# Fitting a minibinder to the Tyr-Cys-Pro-Tyr surface of a glutaredoxin domain

This site asks a binder to cover exposed aromatic rings while accommodating the charged and polar groups beside them, which are costly to take out of water. The target is a glutaredoxin domain-containing protein from Saccharomycetales, and the binder is a 63-residue design with three helices. All structures and binding outcomes here are computed predictions, and none has been measured.

Target sequence: MFQWFTSWFKSEPVSPELKKDIESTISSNKVVVYSKSYCPYCSSTKDLLSKYNQNFKLIELDTLSNGSTIQNALQEITGQRTVPNIFINGKHIGGNSDLQTLNSQGKLQSLLN

Starting binder: SLDIFTKDFLEDAFYYAQNGRFRDMYYFLSYFLYRNGVPESEYDRYLRVFERRLERFARRKLQ

Here is the predicted structure of the unmutated complex.
């Protein structure tokens, strides 16, 4: 009981090791989606990528004890705090609106190839 | 209890509010309530609790 209250007001500092791990994940996987299970924009991103039969690396931040710290690190790396936070071929795509825009422009398939 | 709002959820909601993205914030809220099994008939009750919790969260973030 007391521990959940203190976790409310504490966040771990973003370490260089964490940023390195995130950058490794982004570079090692063709598509990475940082997500939260209750996020409607994340649901839309998953649906779109699934229509392309894309096996994306999914990281559900709300299920991880350090999810808030990862989100802080993503903001430091990319300037984007929001989920979904999407990377393709090691490059920061942005959020769901950015992904949907690439799809509507006919550019998404070639990125996923 | 009507107070189902996690720190992670409130951080995202506050970010939207800070940036004037209120449509996104309320869409986020409605989906969060849906995922937590809240019937639409109760959304107004939860909205009032959410707004109080977000205000309290915001005061802490701005200190």
């Amino acid at each position: 009981m007391f521990q959940w209250f203190t976790s409310w007001f504490k966040s771990e500092p973003v370490s260089p090791e964490l940023k390195k791990d995130i950058e490794s994940t982004i570079s090692s996987n063709k598509v990475v989606v940082y997500s939260k299970s209750y996020c409607p924009y994340c649901s839309s991103t998953k649906d779109l990528l699934s229509k392309y039969n894309q096996n994306f690396k999914l990281i559900e931040l709300d299920t991880l004890s350090n999810g808030s710290t990862i989100q802080n690190a993503l903001q430091e790396i990319t300037g984007q705090r929001t989920v979904p936070n999407i990377f393709i071929n090691g490059k920061h795509i942005g959020g769901n609106s950015d992904l949907q825009t690439l799809n509507s422009q006919g550019k998404l398939q070639s990125l996923l190839n | 209890s009507l107070d189902i709002f996690t720190k992670d959820f409130l951080e995202d909601a506050f970010y939207y509010a800070q940036n004037g993205r209120f449509r996104d914030m309320y869409y986020f809220l409605s989906y969060f309530l849906y995922r937590n099994g809240v019937p639409e008939s109760e959304y107004d009750r939860y909205l009032r609790v959410f707004e109080r919790r977000l205000e309290r969260f915001a005061r802490r973030k701005l200190q």

At the start, the binder's helix 2 lies across target Tyr38, Cys39, Pro40 and Tyr41, where a loop runs into a helix. Helix 1 also meets target Tyr38 and extends over the target's Lys36, Ser68, Gln71, Arg81 and Thr82. On helix 3, Phe57 rests against target Trp8. Each round is compared with the baseline, the best design up to that point.

## Helix 2 and the loop around target Tyr38

Round 1 makes R35K on helix 2, where the arginine only grazes target Ser37 and Tyr38. Predicted affinity increases, and Lys35 is carried forward. The lysine grazes the same pair, while binder Asp8 loses a backbone hydrogen bond to target Tyr38. These contacts do not explain the gain.

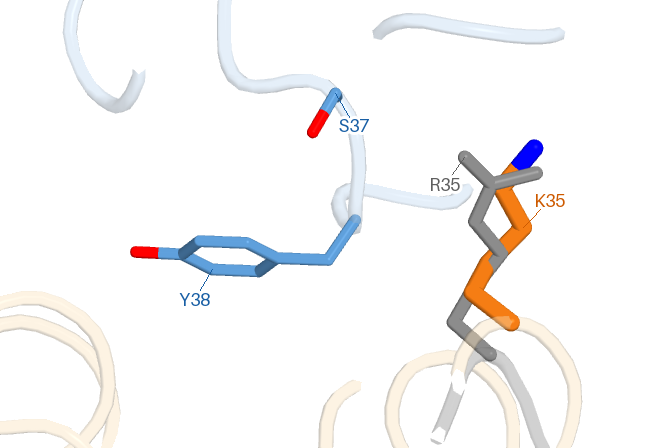
R35K beside target Ser37 and Tyr38, with the old side chain in gray, the new one in orange and target residues in blue. Dashes in these pictures mark polar contacts in a single prediction; the discussion ignores those that don't recur across predictions.

In round 2, F28L replaces a ring that lies against target Tyr38, Cys39 and Pro40. The mutation is predicted to boost binding and joins the baseline. Leu28 keeps the contacts with target Tyr38 and Cys39 but gives up Pro40. A smaller, branched hydrophobic group may fit this loop more comfortably than a flat ring.

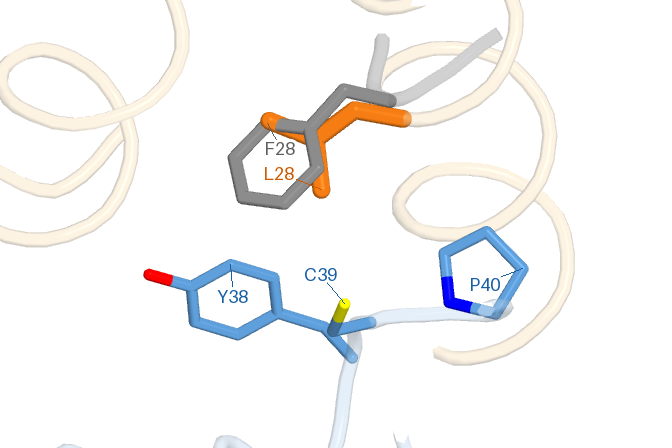
F28L with target Tyr38, Cys39 and Pro40.

Round 3 combines Y27D with the reversions L28F and K35R. Binder Tyr27 covers target Pro40 and Tyr41, while Leu28 and Lys35 meet the adjacent loop. Predicted affinity is far lower, and no reliable complex emerges. The variant undoes both earlier gains and may also force a carboxylate against nonpolar rings.

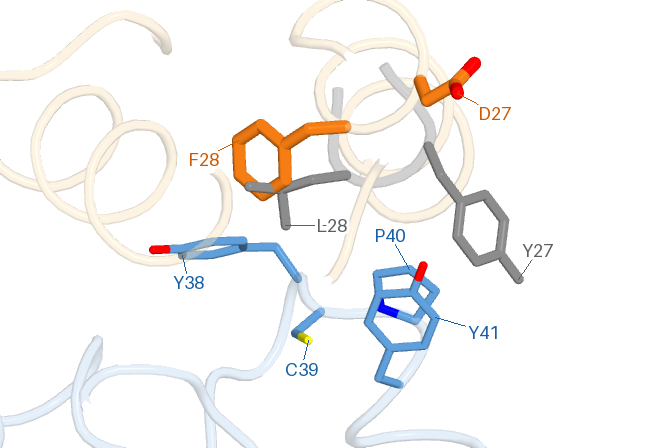
Y27D and L28F laid onto the earlier design's pose, with target Tyr38, Cys39, Pro40 and Tyr41.

Round 4 tests L28A, trimming the side chain that meets target Tyr38 and Cys39. Predicted affinity decreases sharply. The binder has no dependable placement, probably because a methyl group cannot fill the space that leucine occupies.

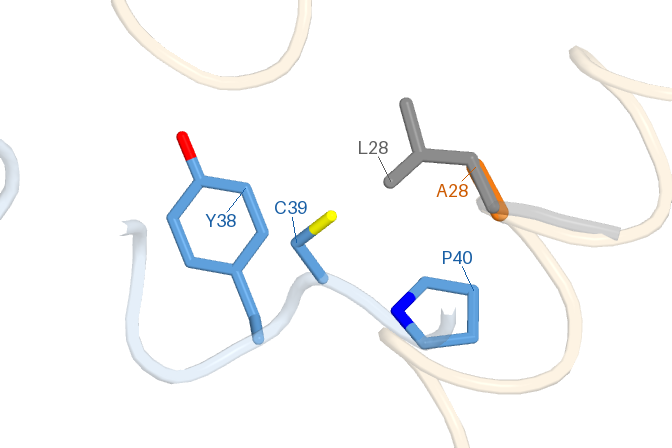
L28A beside target Tyr38, Cys39 and Pro40.

## The face shared by helices 1 and 2

Round 5 brings together E11W, Y15E and Y31W. In the baseline, Glu11 brushes target Arg81, Tyr15 lies against target Arg81 and Thr82, and Tyr31 covers target Tyr38 through Pro40. The set is predicted to diminish binding greatly, and the bound arrangement is uncertain. Lost tyrosine packing or added tryptophan bulk could be responsible.

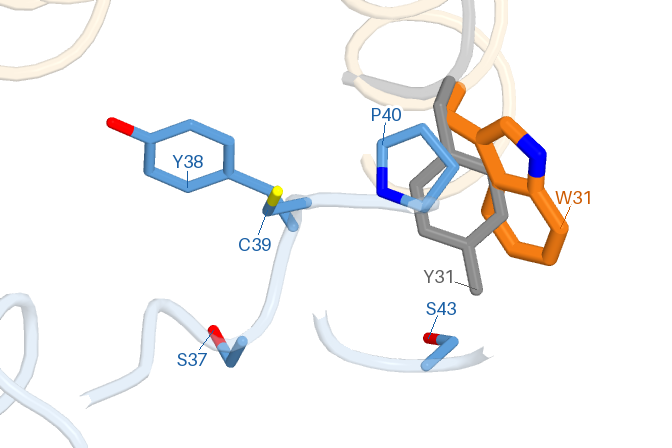
Y31W with target Ser37, Tyr38, Cys39, Pro40 and Ser43.

Round 6 makes F9L, F32L and R60L. Both binder phenylalanines press against target Tyr38, and Phe9 also forms a backbone hydrogen bond to it, whereas Arg60 has no lasting partner. Predicted affinity is much lower, with no trustworthy pose. Removing two rings may leave the target tyrosine poorly enclosed, though the three effects cannot be separated.

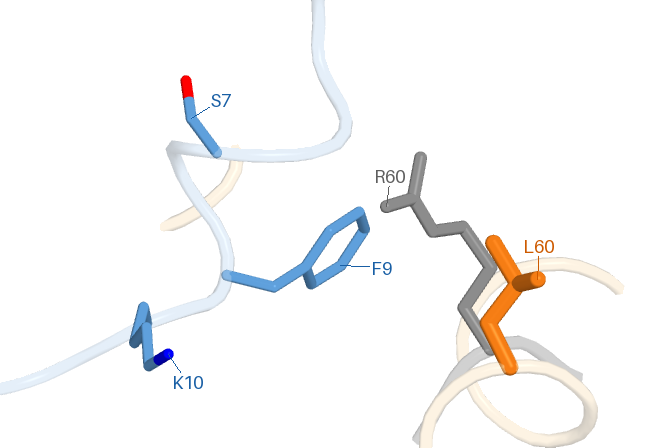
R60L near the target's Ser7, Phe9 and Lys10.

Round 7 combines D8Q, E11D and Y27A. Binder Asp8 forms a salt bridge with target Lys36, touches Asp62 and hydrogen bonds to Tyr38. Binder Glu11 skims target Arg81, and Tyr27 covers target Pro40 and Tyr41. Predicted affinity is higher, and all three mutations are kept.

Gln8 hydrogen bonds to target Lys36 and the backbone of target Leu61, retaining the backbone hydrogen bond to Tyr38. Asp11 forms a salt bridge with target Arg81, and binder Asp12 gains a hydrogen bond to target Tyr38. Ala27 scarcely reaches the target, so a ring there appears dispensable. No single mutation can be credited.

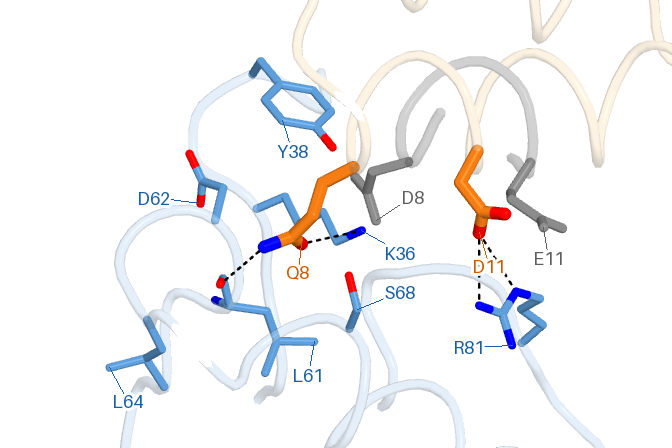
D8Q and E11D among target Lys36, Tyr38, Leu61, Asp62, Leu64, Ser68 and Arg81.

Round 8 introduces F14Y, L28Y and K35E. Binder Phe14 has no consistent target contact, Leu28 meets target Tyr38 and Cys39, and Lys35 grazes target Ser37 and Tyr38. A large decrease in predicted affinity follows, without a credible pose. Crowding at position 28 and charge reversal at 35 are both plausible causes.

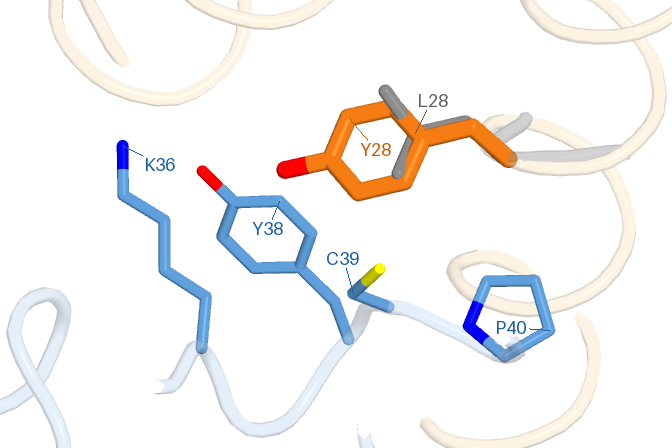
L28Y laid onto the earlier design's pose, with target Lys36, Tyr38, Cys39 and Pro40.

Round 9 applies Q8D alone, replacing the glutamine that bonds to target Lys36, Tyr38 and Leu61. Predicted affinity is about the same, and the baseline keeps Gln8. Aspartate restores the salt bridge to target Lys36 and a hydrogen bond to Tyr38, but the Leu61 bond disappears, as does binder Asp12's bond to Tyr38. The two polar networks seem to be of similar value.

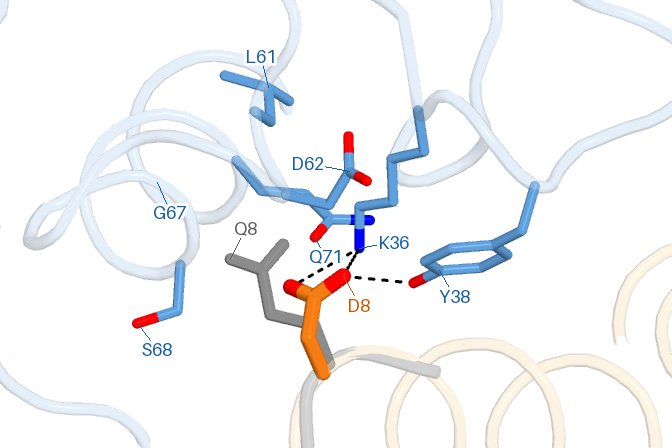
Q8D with nearby target residues, including Lys36, Tyr38, Leu61 and Asp62.

## The margins of helices 2 and 3

Round 10 makes L62F on helix 3, where the leucine has no persistent target contact. Predicted affinity is far lower. Phe62 finds no steady partner either, although binder Arg60 now leans on the target's Phe5 and Phe9. The contacts leave the loss unexplained.

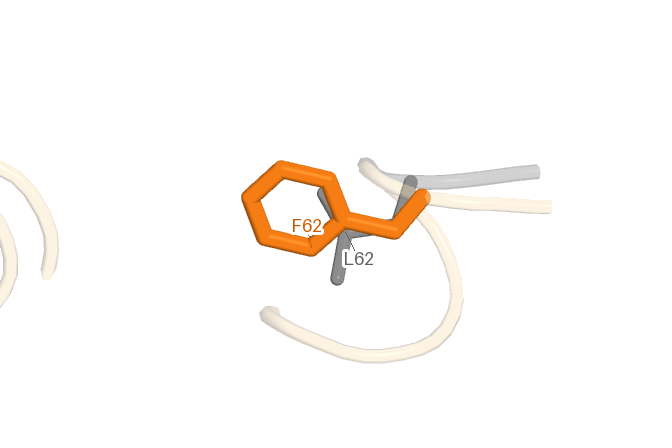
L62F with the old binder laid onto the new pose and no target residue close enough to draw.

Round 11 isolates K35E, at the lysine that lightly touches target Ser37 and Tyr38. This is predicted to diminish binding severely, and the binder cannot be placed with confidence. Since both lysine and arginine support a modelled interface, positive charge may matter more here than the sparse contacts suggest.

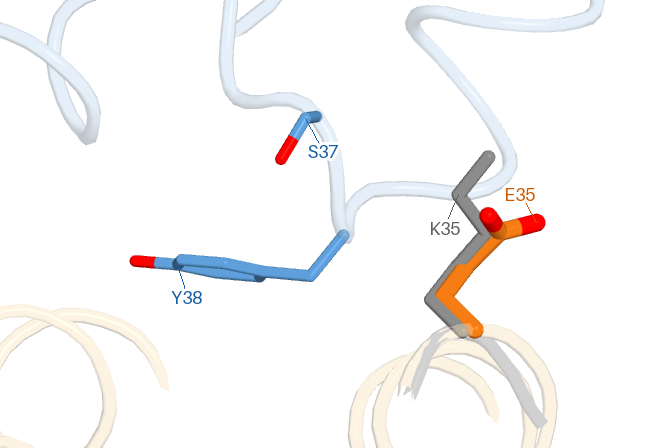
K35E laid onto the earlier design's pose, beside target Ser37 and Tyr38.

## Around target Lys36, Tyr38 and Thr82

Round 12 tests D12Y. Binder Asp12 sits against target Lys36 in a salt bridge and hydrogen bonds to target Tyr38 and Gln71. Predicted affinity decreases steeply, leaving no convincing complex. A bulky, neutral phenol probably cannot replace a compact carboxylate that links these polar groups.

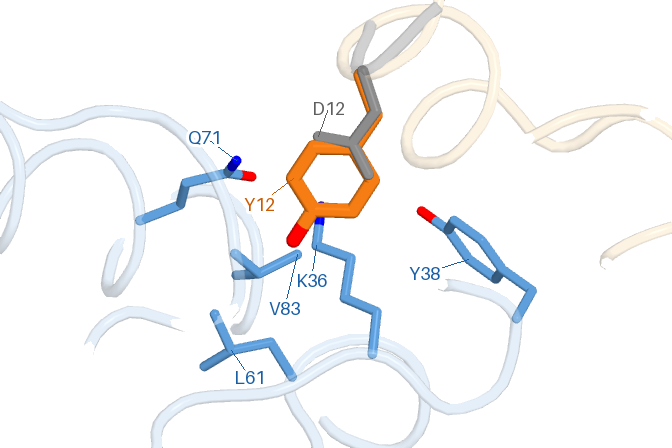
D12Y laid onto the earlier design's pose, with target Lys36, Tyr38, Leu61, Gln71 and Val83.

In round 13, F9V changes a binder residue that both packs against target Tyr38 and makes a backbone hydrogen bond to it. Predicted affinity is much lower. Val9 still touches the tyrosine, but the hydrogen bond is gone. Binder Leu28 also loses target Cys39, while Gln8 picks up target Asp62. Valine is short and less suited to helices, so it may shift how the binder seats on the loop.

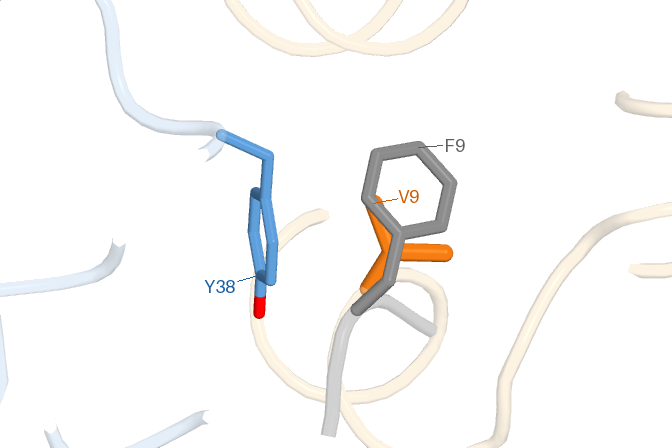
F9V against target Tyr38.

Round 14 groups F9D, Y15F and Y16F on helix 1. Binder Phe9 contacts target Tyr38, Tyr15 rests on target Arg81 and Thr82, and Tyr16 skims target Tyr41, Thr82 and Val83. Together they are predicted to diminish binding heavily, and the pose is unresolved. Given round 13, losing the Phe9 ring is a likely contributor, but the missing hydroxyls could also matter.

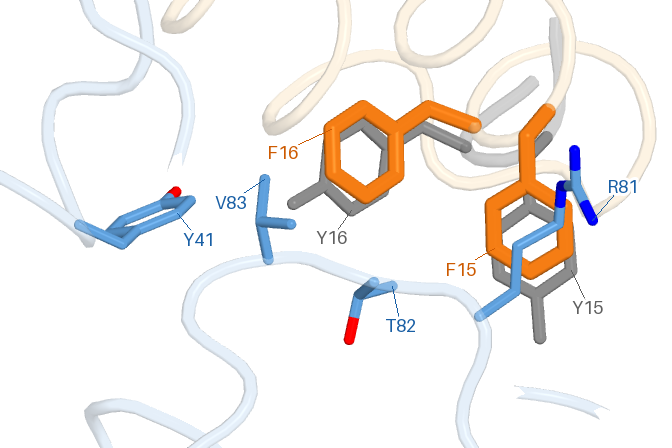
Y15F and Y16F laid onto the earlier design's pose, with target Tyr41, Arg81, Thr82 and Val83.

Round 15 takes L28Y by itself, at the contact with target Tyr38 and Cys39. Predicted affinity is far lower, with no reliable placement. Phenylalanine already ranks below leucine here, and an added hydroxyl may crowd the loop or be buried without a partner.

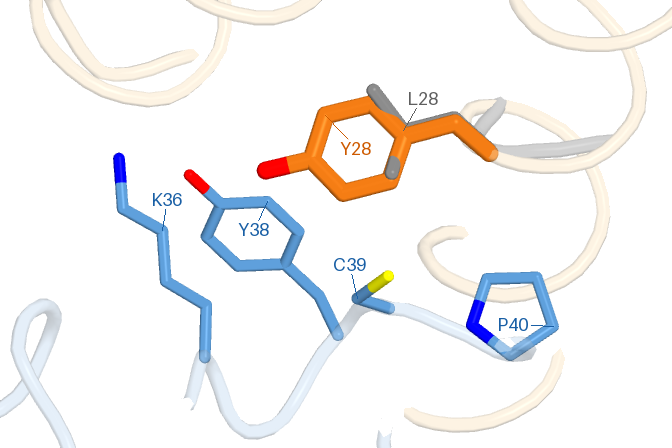
L28Y overlaid on the earlier design's pose, beside target Lys36, Tyr38, Cys39 and Pro40.

## The flanks of helix 1 and the binder's tail

Round 16 makes D11E, lengthening the side chain that forms a salt bridge with target Arg81. Predicted affinity increases, and Glu11 returns to the baseline. It exchanges that bridge for a hydrogen bond to target Ser68, while binder Gln8 adds a hydrogen bond to the backbone of target Leu64 and packs against target Gly67. The extra reach may let helix 1 settle better on this polar patch.

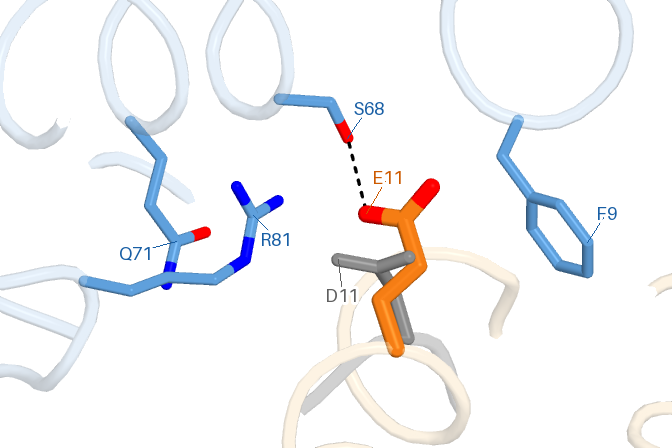
D11E with the target's Phe9, Ser68, Gln71 and Arg81.

Round 17 tests Q63I at the binder's C-terminus, which has no stable contact with the target. Predicted affinity is essentially unchanged, so Gln63 stays. Ile63 also lacks a steady partner. Binder Lys7 gains packing and a hydrogen bond with target Trp8, and Arg60 meets target Phe5, apparently to little effect.

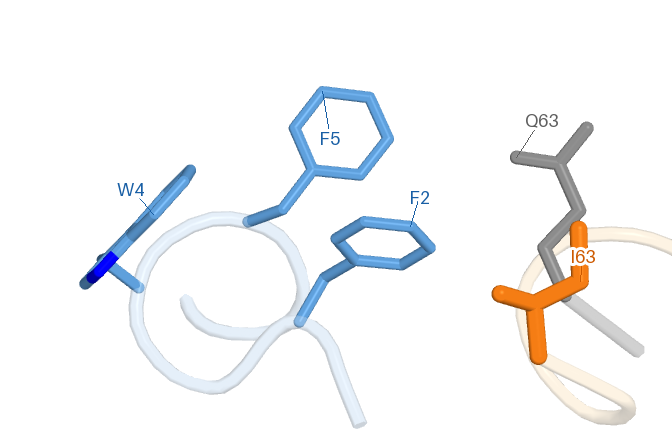
Q63I near target Phe2, Trp4 and Phe5.

Round 18 combines Y16A, K35M and K61Q. Binder Tyr16 now rests against target Thr82, Lys35 grazes target Ser37 and Tyr38, and Lys61 has no regular partner. Predicted affinity decreases greatly, and no dependable pose remains. Lost packing at position 16 or lost charge at 35 could contribute, but none of the mutations is tested alone.

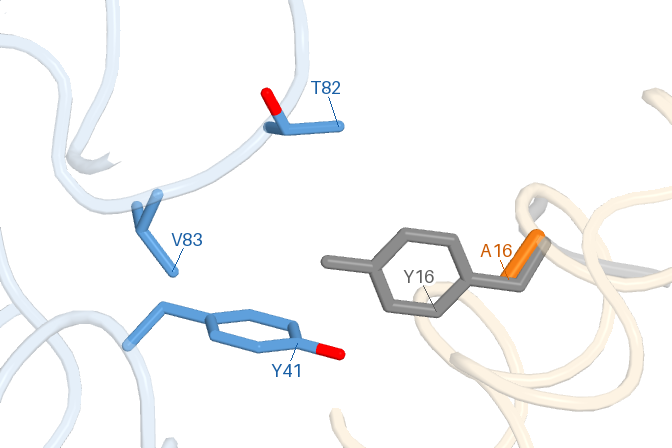
Y16A laid onto the earlier design's pose, with target Tyr41, Thr82 and Val83.

## The whole interface

The best design is the round 16 variant, which differs from the start by D8Q, Y27A, F28L and R35K. Its predicted affinity is far higher than the starting design's, and its interface is modelled with confidence.

Best binder: SLDIFTKQFLEDAFYYAQNGRFRDMYALLSYFLYKNGVPESEYDRYLRVFERRLERFARRKLQ

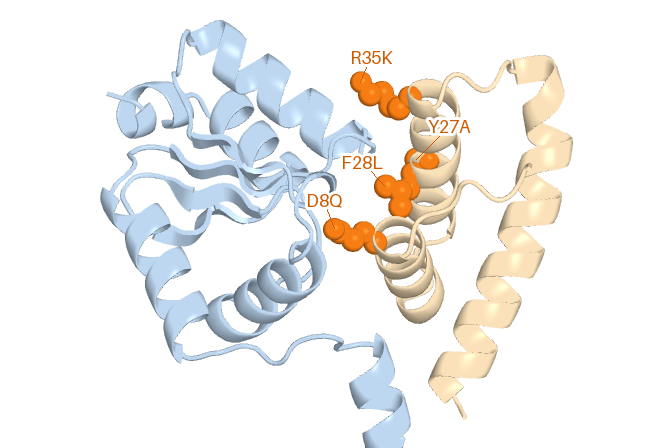
The final complex, with the target in pale blue, the binder in pale orange and side chains that differ from the start as orange spheres.

The predictions favor a hydrophobic enclosure for target Tyr38, built from binder Phe9, Leu28, Tyr31 and Phe32. Position 9 does best with its aromatic ring, and position 28 prefers leucine to both smaller and larger side chains. Binder Asp24 engages target Tyr41, and Tyr15 and Tyr16 cover target Thr82. These three, like Tyr31 and Phe32, are never varied alone, so their individual value is less certain. Alanine suffices at position 27.

On the polar side, the predictions favor a compact acid at binder position 12 facing target Lys36, glutamate over aspartate at 11, either glutamine or aspartate at 8, and lysine at 35. They argue against valine at 9, tyrosine at 12, alanine or tyrosine at 28, glutamate at 35 and, for reasons the contacts do not reveal, phenylalanine at 62.